Reshaping a minibinder against zeta toxin

The target was a zeta toxin from Bacteroidota, or possibly one domain of it. Its binding site combined the edge and face of a β-sheet with a neighbouring helical surface, where hydrophobic side chains lay among arginines.

Target sequence: MLVFWLNSEELAISRVETRVKEGGHHIPEDVIRRRYKSGLKNFFNLYLAKVDNWLFVNNSGDTYEIIAEGALKEETISNVEQWEDLKRNYYGN

Starting minibinder, 89 residues: QKIKIVFFDDDISAESLAEILKRFLKRLLKRKGKKDEDVDDVIKVLKSVFGEDGDVVDFSDKDLQKLFKALSKKFSDFYFEIDFPLYFQ

The two are predicted to dock like this:
Amino acid sequence: MLVFWLNSEELAISRVETRVKEGGHHIPEDVIRRRYKSGLKNFFNLYLAKVDNWLFVNNSGDTYEIIAEGALKEETISNVEQWEDLKRNYYGN
Amino acid sequence: QKIKIVFFDDDISAESLAEILKRFLKRLLKRKGKKDEDVDDVIKVLKSVFGEDGDVVDFSDKDLQKLFKALSKKFSDFYFEIDFPLYFQ
Repeated sequence: MLVFWLNSEELAISRVETRVKEGGHHIPEDVIRRRYKSGLKNFFNLYLAKVDNWLFVNNSGDTYEIIAEGALKEETISNVEQWEDLKRNYYGN
Repeated sequence: QKIKIVFFDDDISAESLAEILKRFLKRLLKRKGKKDEDVDDVIKVLKSVFGEDGDVVDFSDKDLQKLFKALSKKFSDFYFEIDFPLYFQ
């Protein structure tokens, strides 16, 4: 499983609004926030323990950043602070 | 084998996407005992979909679907499913 993540709800709203200006359908802010939270909760609570190969990438800036990756029971955490924040906010509900 | 790719955002350069895909597929193919020589074909598929310059600033969801269809044909042992959680229900 490969995830291209945005590191805030505010950034997610901004990126969706840009896409709407380019001809997409309007999506209310509260819907975007809910989908953002559900997407991350699903990754941490449903998929992370079940997939045998995963890569989690921060796509918020001008360049990408590898946050964490895993294979079977192995994890390599490249950004410990962001990974722990993600788990604190989204793991366990 | 099904490979799920989740895009919170489709604002990524072709070069960055190729680097990330190569990293991910190298690990996956190594675990399956396969040679990583086939990973260079990711760049070829990207060029066939987006052109040689690799300077596509904004992928559409249709461009990414086209790319991963082509990757599924090239890597026939894998089926790529892409998801855009913020844009679609």

All structures and binding effects described here were computed, not measured. In the starting model, the binder's first strand paired with the target backbone at Leu2 and Phe4, its first helix lay across the sheet, and its loops reached the target's helices. Each candidate carried a few swaps made on the template, meaning the best design up to that point.

Arg23→His + Phe24→Ser was predicted to bind much more weakly than the starting template. On the binder's first helix, Phe24 had covered target Met1, Leu2, Asn53, Trp54 and Leu55, a patch that serine scarcely reached. Histidine made a hydrogen bond to target Glu69 where arginine had made a salt bridge. Lost hydrophobic burial and lost charge pairing could both have contributed.

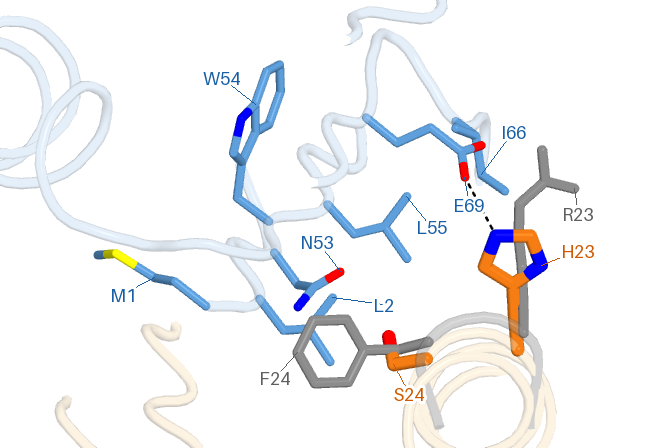
Phe24→Ser and Arg23→His, with old side chains gray, new ones orange, and target residues including Leu2, Leu55 and Glu69 blue. Only one of the repeated predictions is pictured each time, with dashes for its possible hydrogen bonds; a bond that most other predictions lack is treated as absent in the text.

Val6→Ala + Phe8→Tyr + Asp10→Gln left predicted affinity about the same, and the template stood. Alanine preserved the strand pairing, which used backbone atoms. Tyrosine occupied much the same pocket as phenylalanine and added a hydrogen bond to the backbone of target Leu40, while glutamine exchanged a salt bridge to target Arg19 for a hydrogen bond and packing.

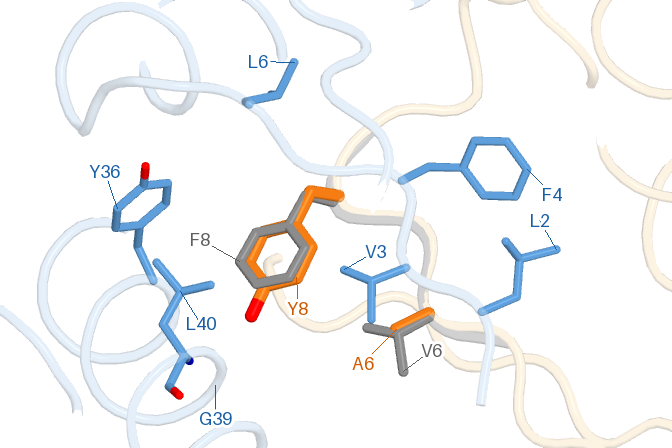
Phe8→Tyr and Val6→Ala near target Phe4, Tyr36 and Leu40.

Leu28→Met + Leu86→Trp was expected to reduce affinity. Methionine rested on target Asn53, as leucine had. In the binder's C-terminal loop, tryptophan reached further, to target Ile27 and Ile32, but gave up that position's backbone hydrogen bond to target Arg35. Touching more of the target did not guarantee a better fit.

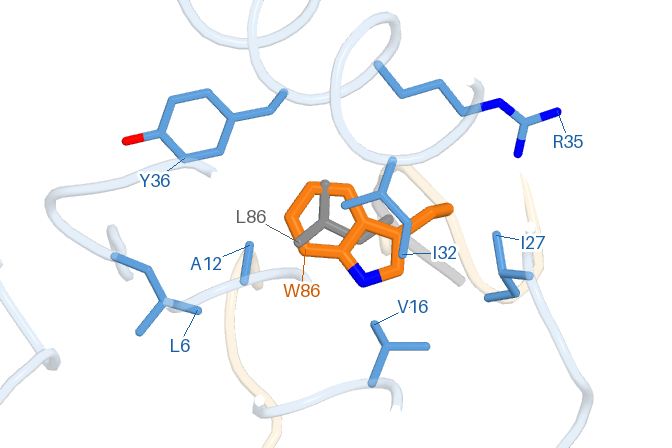
Leu86→Trp among target Ala12, Val16, Ile32, Arg35 and Tyr36.

With Lys4→Ser + Asp9→Leu + Phe24→Asn, the binder was predicted to bind far more weakly. It could not be placed reliably on the target, so its new contacts were unknown. The swaps removed side chains that had leaned on target Met1, paired with target Arg15 and covered the sheet's hydrophobic patch, and any of these losses might have mattered.

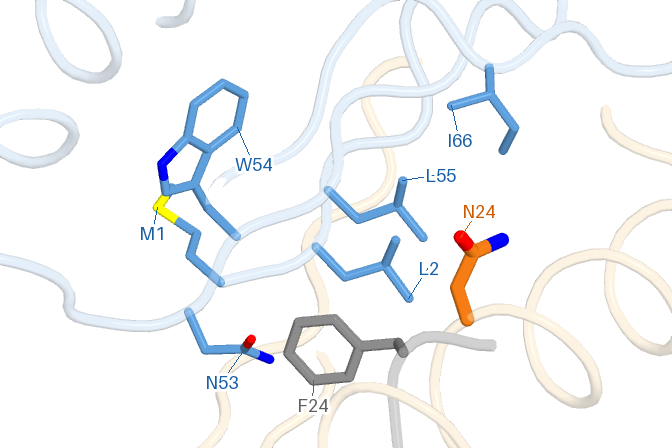
Phe24→Asn laid onto the template's pose, near target Leu2, Trp54 and Leu55.

Asp11→Asn + Arg27→Lys + Ser72→Ala made little difference to expected affinity and was not kept. Asparagine lost a salt bridge to target Arg15 but retained a backbone hydrogen bond to target Asn59. Lysine, positive like arginine, maintained the salt bridge to target Glu69. Binder position 72 had no lasting target contact in either form.

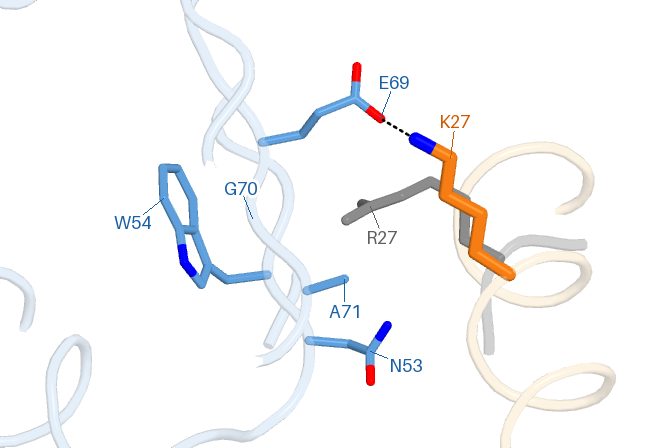
Arg27→Lys beside target Glu69, Gly70 and Ala71.

Ser16→Ala + Arg27→Met + Leu86→Asn was expected to reduce affinity sharply. Alanine still met target Tyr64, and methionine traded the salt bridge with target Glu69 for contact with target Asn53 and Ala71. Binder Leu86 had nestled among target Ala12, Val16, Arg35 and Tyr36, which asparagine only brushed. A polar amide probably suited this largely hydrophobic pocket poorly, although the swap was not tested alone.

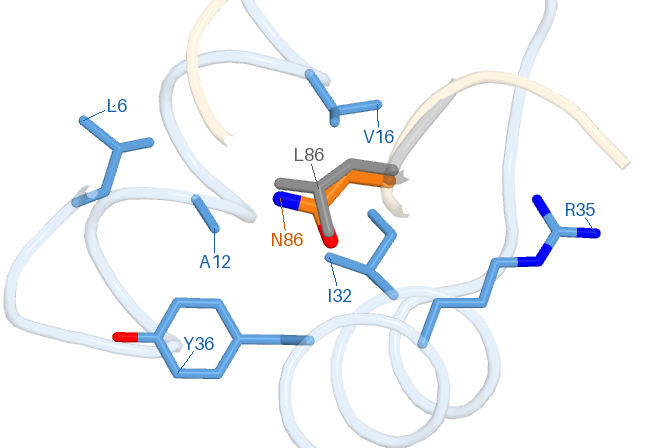
Leu86→Asn with target Ala12, Val16, Arg35 and Tyr36.

Arg27→Leu + Arg31→Ser + Val56→Arg was predicted to bind more tightly, and this candidate became the template. Leucine lay against target Glu69 without the former salt bridge. Serine gave up arginine's contacts with target Asp52, instead hydrogen-bonding to target Asn53 and touching target Leu72. Binder Arg56, in a loop, only grazed target Asp62, while binder Arg23 gained contact with target Leu55. Shorter side chains may have let the helix settle better, but no single swap could be credited.

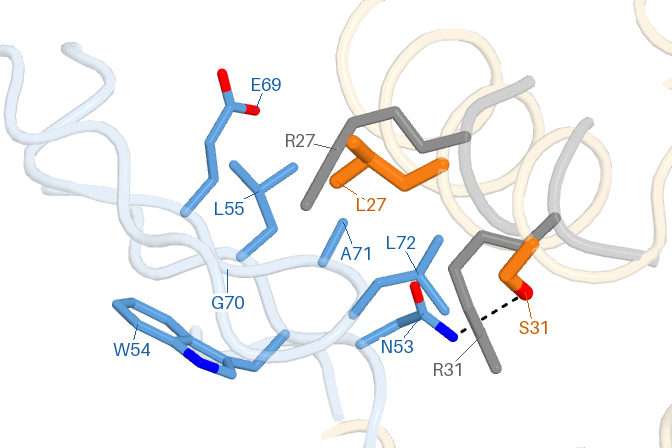
Arg27→Leu and Arg31→Ser near target Asn53, Glu69 and Leu72.

Leu17→Val + Ile20→Trp + Phe24→Met was predicted to bind much more weakly than the new template, and no dependable bound arrangement emerged. The original residues had formed the helix's hydrophobic face, covering target residues that included Leu2, Phe4, Leu55 and Val57. The replacements were also hydrophobic, suggesting that shape mattered here as well as chemistry.

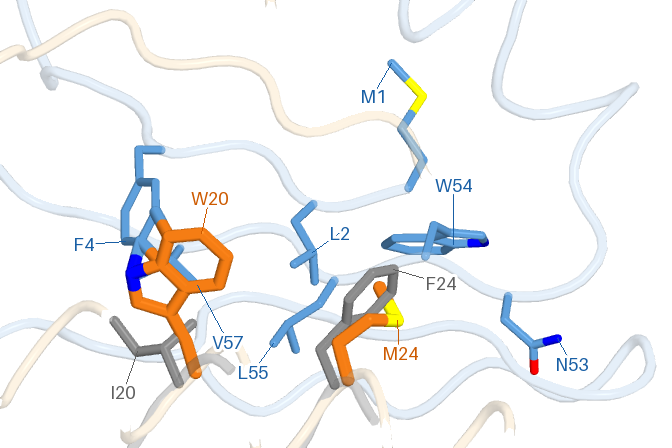
Ile20→Trp and Phe24→Met laid onto the template's pose, near target Leu2, Phe4, Leu55 and Val57.

For Leu21→Phe + Arg56→Trp + Tyr87→Asn, the prediction was a large loss of affinity. Phenylalanine made firmer contact with target Leu2, and tryptophan found no stable partner. Binder Tyr87 had covered target Val16 and Arg19, whereas asparagine moved to target Ile27. Binder Leu86 also lost target Val16, so a rearranged C-terminal loop was one possible cause, even though binder Phe88 took up contacts there.

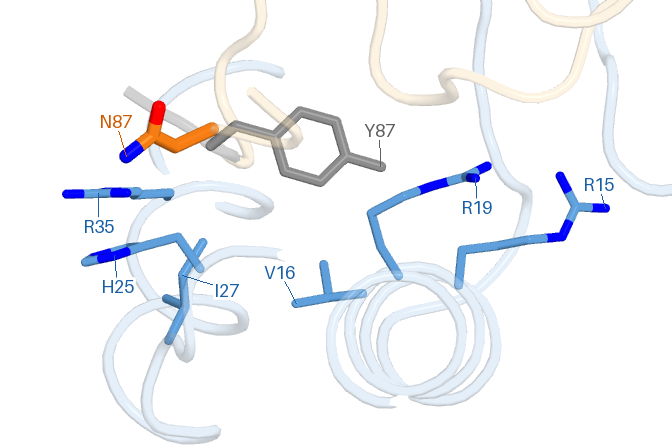
Tyr87→Asn near target Val16, Arg19 and Ile27.

Ser16→Ala + Tyr87→Gln + Phe88→Asn was predicted to bind about as tightly as the template, which was retained. Alanine stayed against target Tyr64, and binder position 88 remained peripheral. Glutamine lost target Val16 but lay along target Arg19 and hydrogen-bonded to it, adding a backbone hydrogen bond to target Arg35. An aromatic ring therefore seemed dispensable at binder position 87.

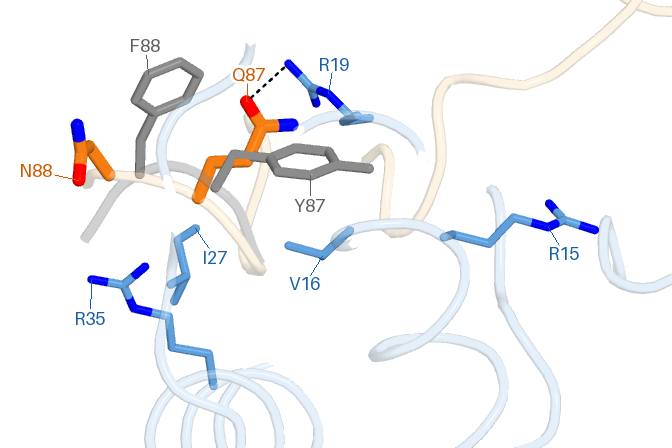
Tyr87→Gln and Phe88→Asn beside target Val16, Arg19 and Arg35.

The pair Lys4→Met + Glu19→Tyr was expected to reduce affinity. Methionine preserved both the strand pairing and the contact with target Met1. On the helix, tyrosine still touched target Tyr64 but lacked glutamate's hydrogen bond to it, and binder Arg23 slipped off target Leu55. These losses offered a plausible, unproven explanation.

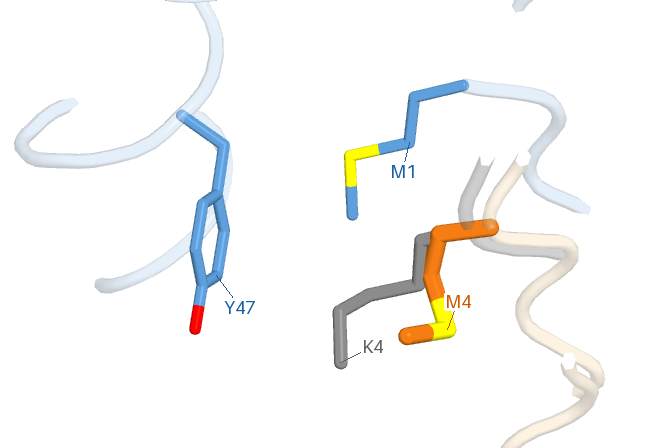
Lys4→Met with target Met1 and Tyr47.

Ile5→Phe + Phe8→Tyr gave a candidate predicted to bind more weakly. On the binder's first strand, Ile5 had touched both Leu2 and Phe4 of the target, but phenylalanine reached only the former. Tyrosine made the same contacts as in the earlier neutral candidate, so suspicion fell mainly on the bulkier residue at position 5.

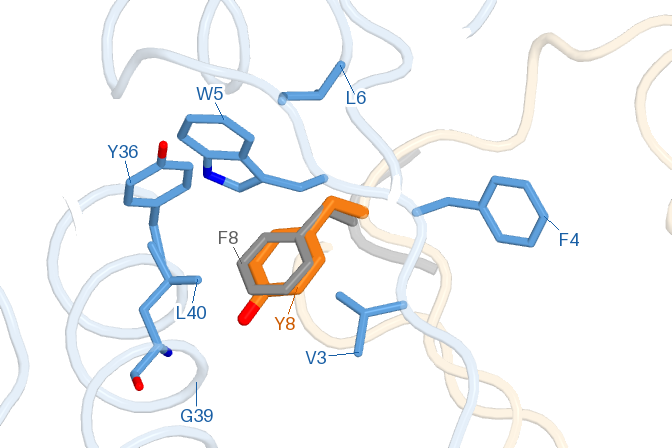
Phe8→Tyr among target Val3, Trp5, Tyr36 and Leu40.

Predicted affinity was essentially unchanged by Phe8→Met + Asp11→His + Ile20→Leu, and these swaps were not carried forward. Methionine still reached target Trp5, Leu6, Tyr36 and Leu40, while histidine kept the backbone hydrogen bond to target Asn59. Leucine held most of isoleucine's contacts, exchanging target Leu2 for Ile66. Both hydrophobic sites apparently accepted replacements of broadly similar size.

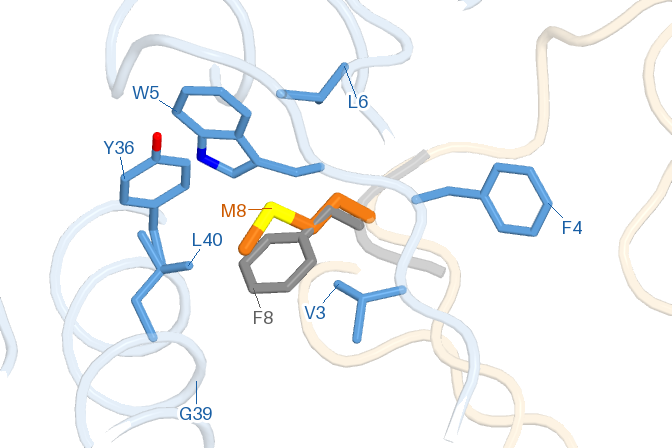
Phe8→Met among target Trp5, Leu6, Tyr36 and Leu40.

Pro85→Leu + Tyr87→Leu was expected to enhance affinity, and both swaps passed into the template. Proline had hardly reached the target, whereas binder Leu85 rested on target Gly39, whose lack of a side chain allows close approach. Binder Leu87 kept tyrosine's contacts with target Val16 and Arg19, and between the two swaps, Leu86 gained target Ile32. The run of leucines probably fitted the helical surface more closely.

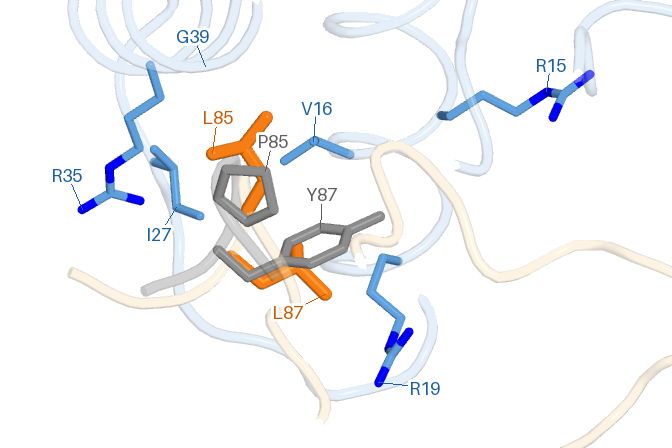
Tyr87→Leu and Pro85→Leu near target Val16, Arg19, Arg35 and Gly39.

Against this template, Ile82→Leu + Leu86→Asn was predicted to bind far more weakly. Binder position 82 had no persistent target contact before or after. Asparagine withdrew from the pocket and only skimmed target Arg35, and the flanking leucines lost target Gly39 and Val16. Together with the earlier Leu86→Asn candidate, this suggested that Leu86 anchored the loop.

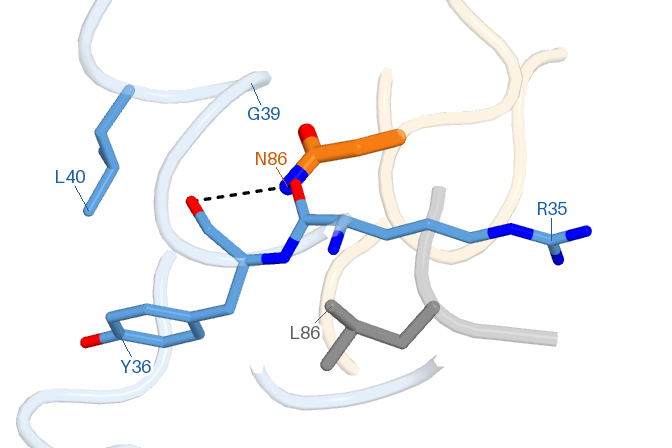
Leu86→Asn, with the template laid onto the new pose, near target Arg35, Tyr36 and Gly39.

Lys32→Glu + Phe88→Pro lowered the expected affinity. Binder position 32 made no regular target contact with either charge. Proline met target His25, where phenylalanine had only brushed target Arg35. Elsewhere, binder Lys4 lost a hydrogen bond to target Tyr47, and binder Val6 and Ser31 lost target Val3 and Leu72, respectively. Contacts at the swapped positions did not explain the result.

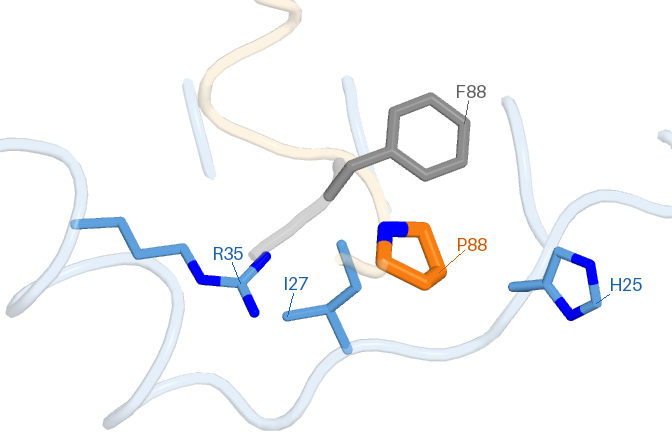
Phe88→Pro beside target His25, Ile27 and Arg35.

Ile12→Tyr + Arg23→Asn was expected to reduce affinity greatly. Binder Ile12, in the loop before the first helix, had lain against target Phe4, but tyrosine merely grazed target Asn59. Binder Arg23 had stretched across target Leu55 and Ile66 to pair with Glu69, and asparagine, presumably too short, kept none of this. Either loss could have been responsible.

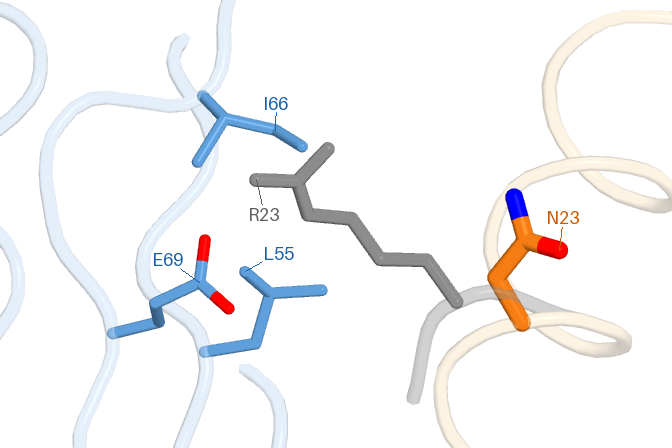
Arg23→Asn with target Leu55, Ile66 and Glu69.

The candidate carrying Ser16→Ala + Lys26→Asn + Phe88→Pro was predicted to bind much more weakly. Alanine retained target Tyr64, and binder position 26 stayed out of steady contact. Proline again met target His25, while binder Leu86 lost its backbone hydrogen bond to target Arg35 and binder Leu87 gained one. Proline's rigid backbone may have disturbed the loop, but the contacts did not account for the size of the drop.

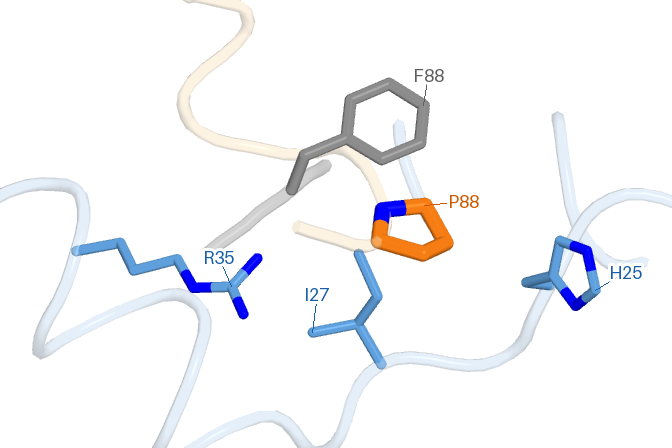
Phe88→Pro near target His25, Ile27 and Arg35.

The best design overall thus carried Arg27→Leu + Arg31→Ser + Val56→Arg + Pro85→Leu + Tyr87→Leu. It was predicted to bind more tightly than the starting design, and its interface was modelled with confidence.

Final sequence: QKIKIVFFDDDISAESLAEILKRFLKLLLKSKGKKDEDVDDVIKVLKSVFGEDGDRVDFSDKDLQKLFKALSKKFSDFYFEIDFLLLFQ

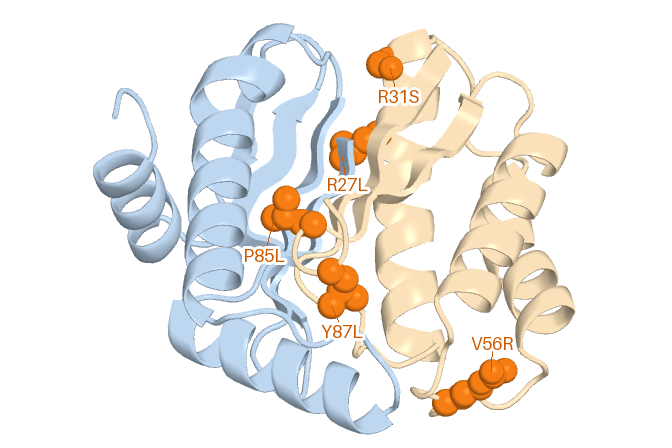
The whole final complex, with the target pale blue, the binder pale orange and side chains that differ from the start as orange spheres.

On the target's sheet, the predictions favored backbone pairing through binder positions 4, 6 and 8, supported by closely fitted hydrophobic side chains. The binder supplied isoleucines at 5 and 12, leucine at 17, isoleucine or leucine at 20 and phenylalanine at 24, while position 8 accommodated phenylalanine, methionine and apparently tyrosine. Around this core, binder Arg23 paired with target Glu69, binder Asp9 with target Arg15 and binder Glu19 with target Tyr64. Further along the helix, leucine at 27 and serine at 31 served without the original salt bridges.

On the target's helices, the predictions favored leucine at binder position 86, flanked by leucines reaching target Gly39, Val16 and Arg19. They disfavored candidates with small polar residues at binder positions 24 or 86, larger rings at 5, 12, 20 or 86, a shorter residue at 23, or proline at 88. Because the swaps always came in groups, each of these preferences remained an inference.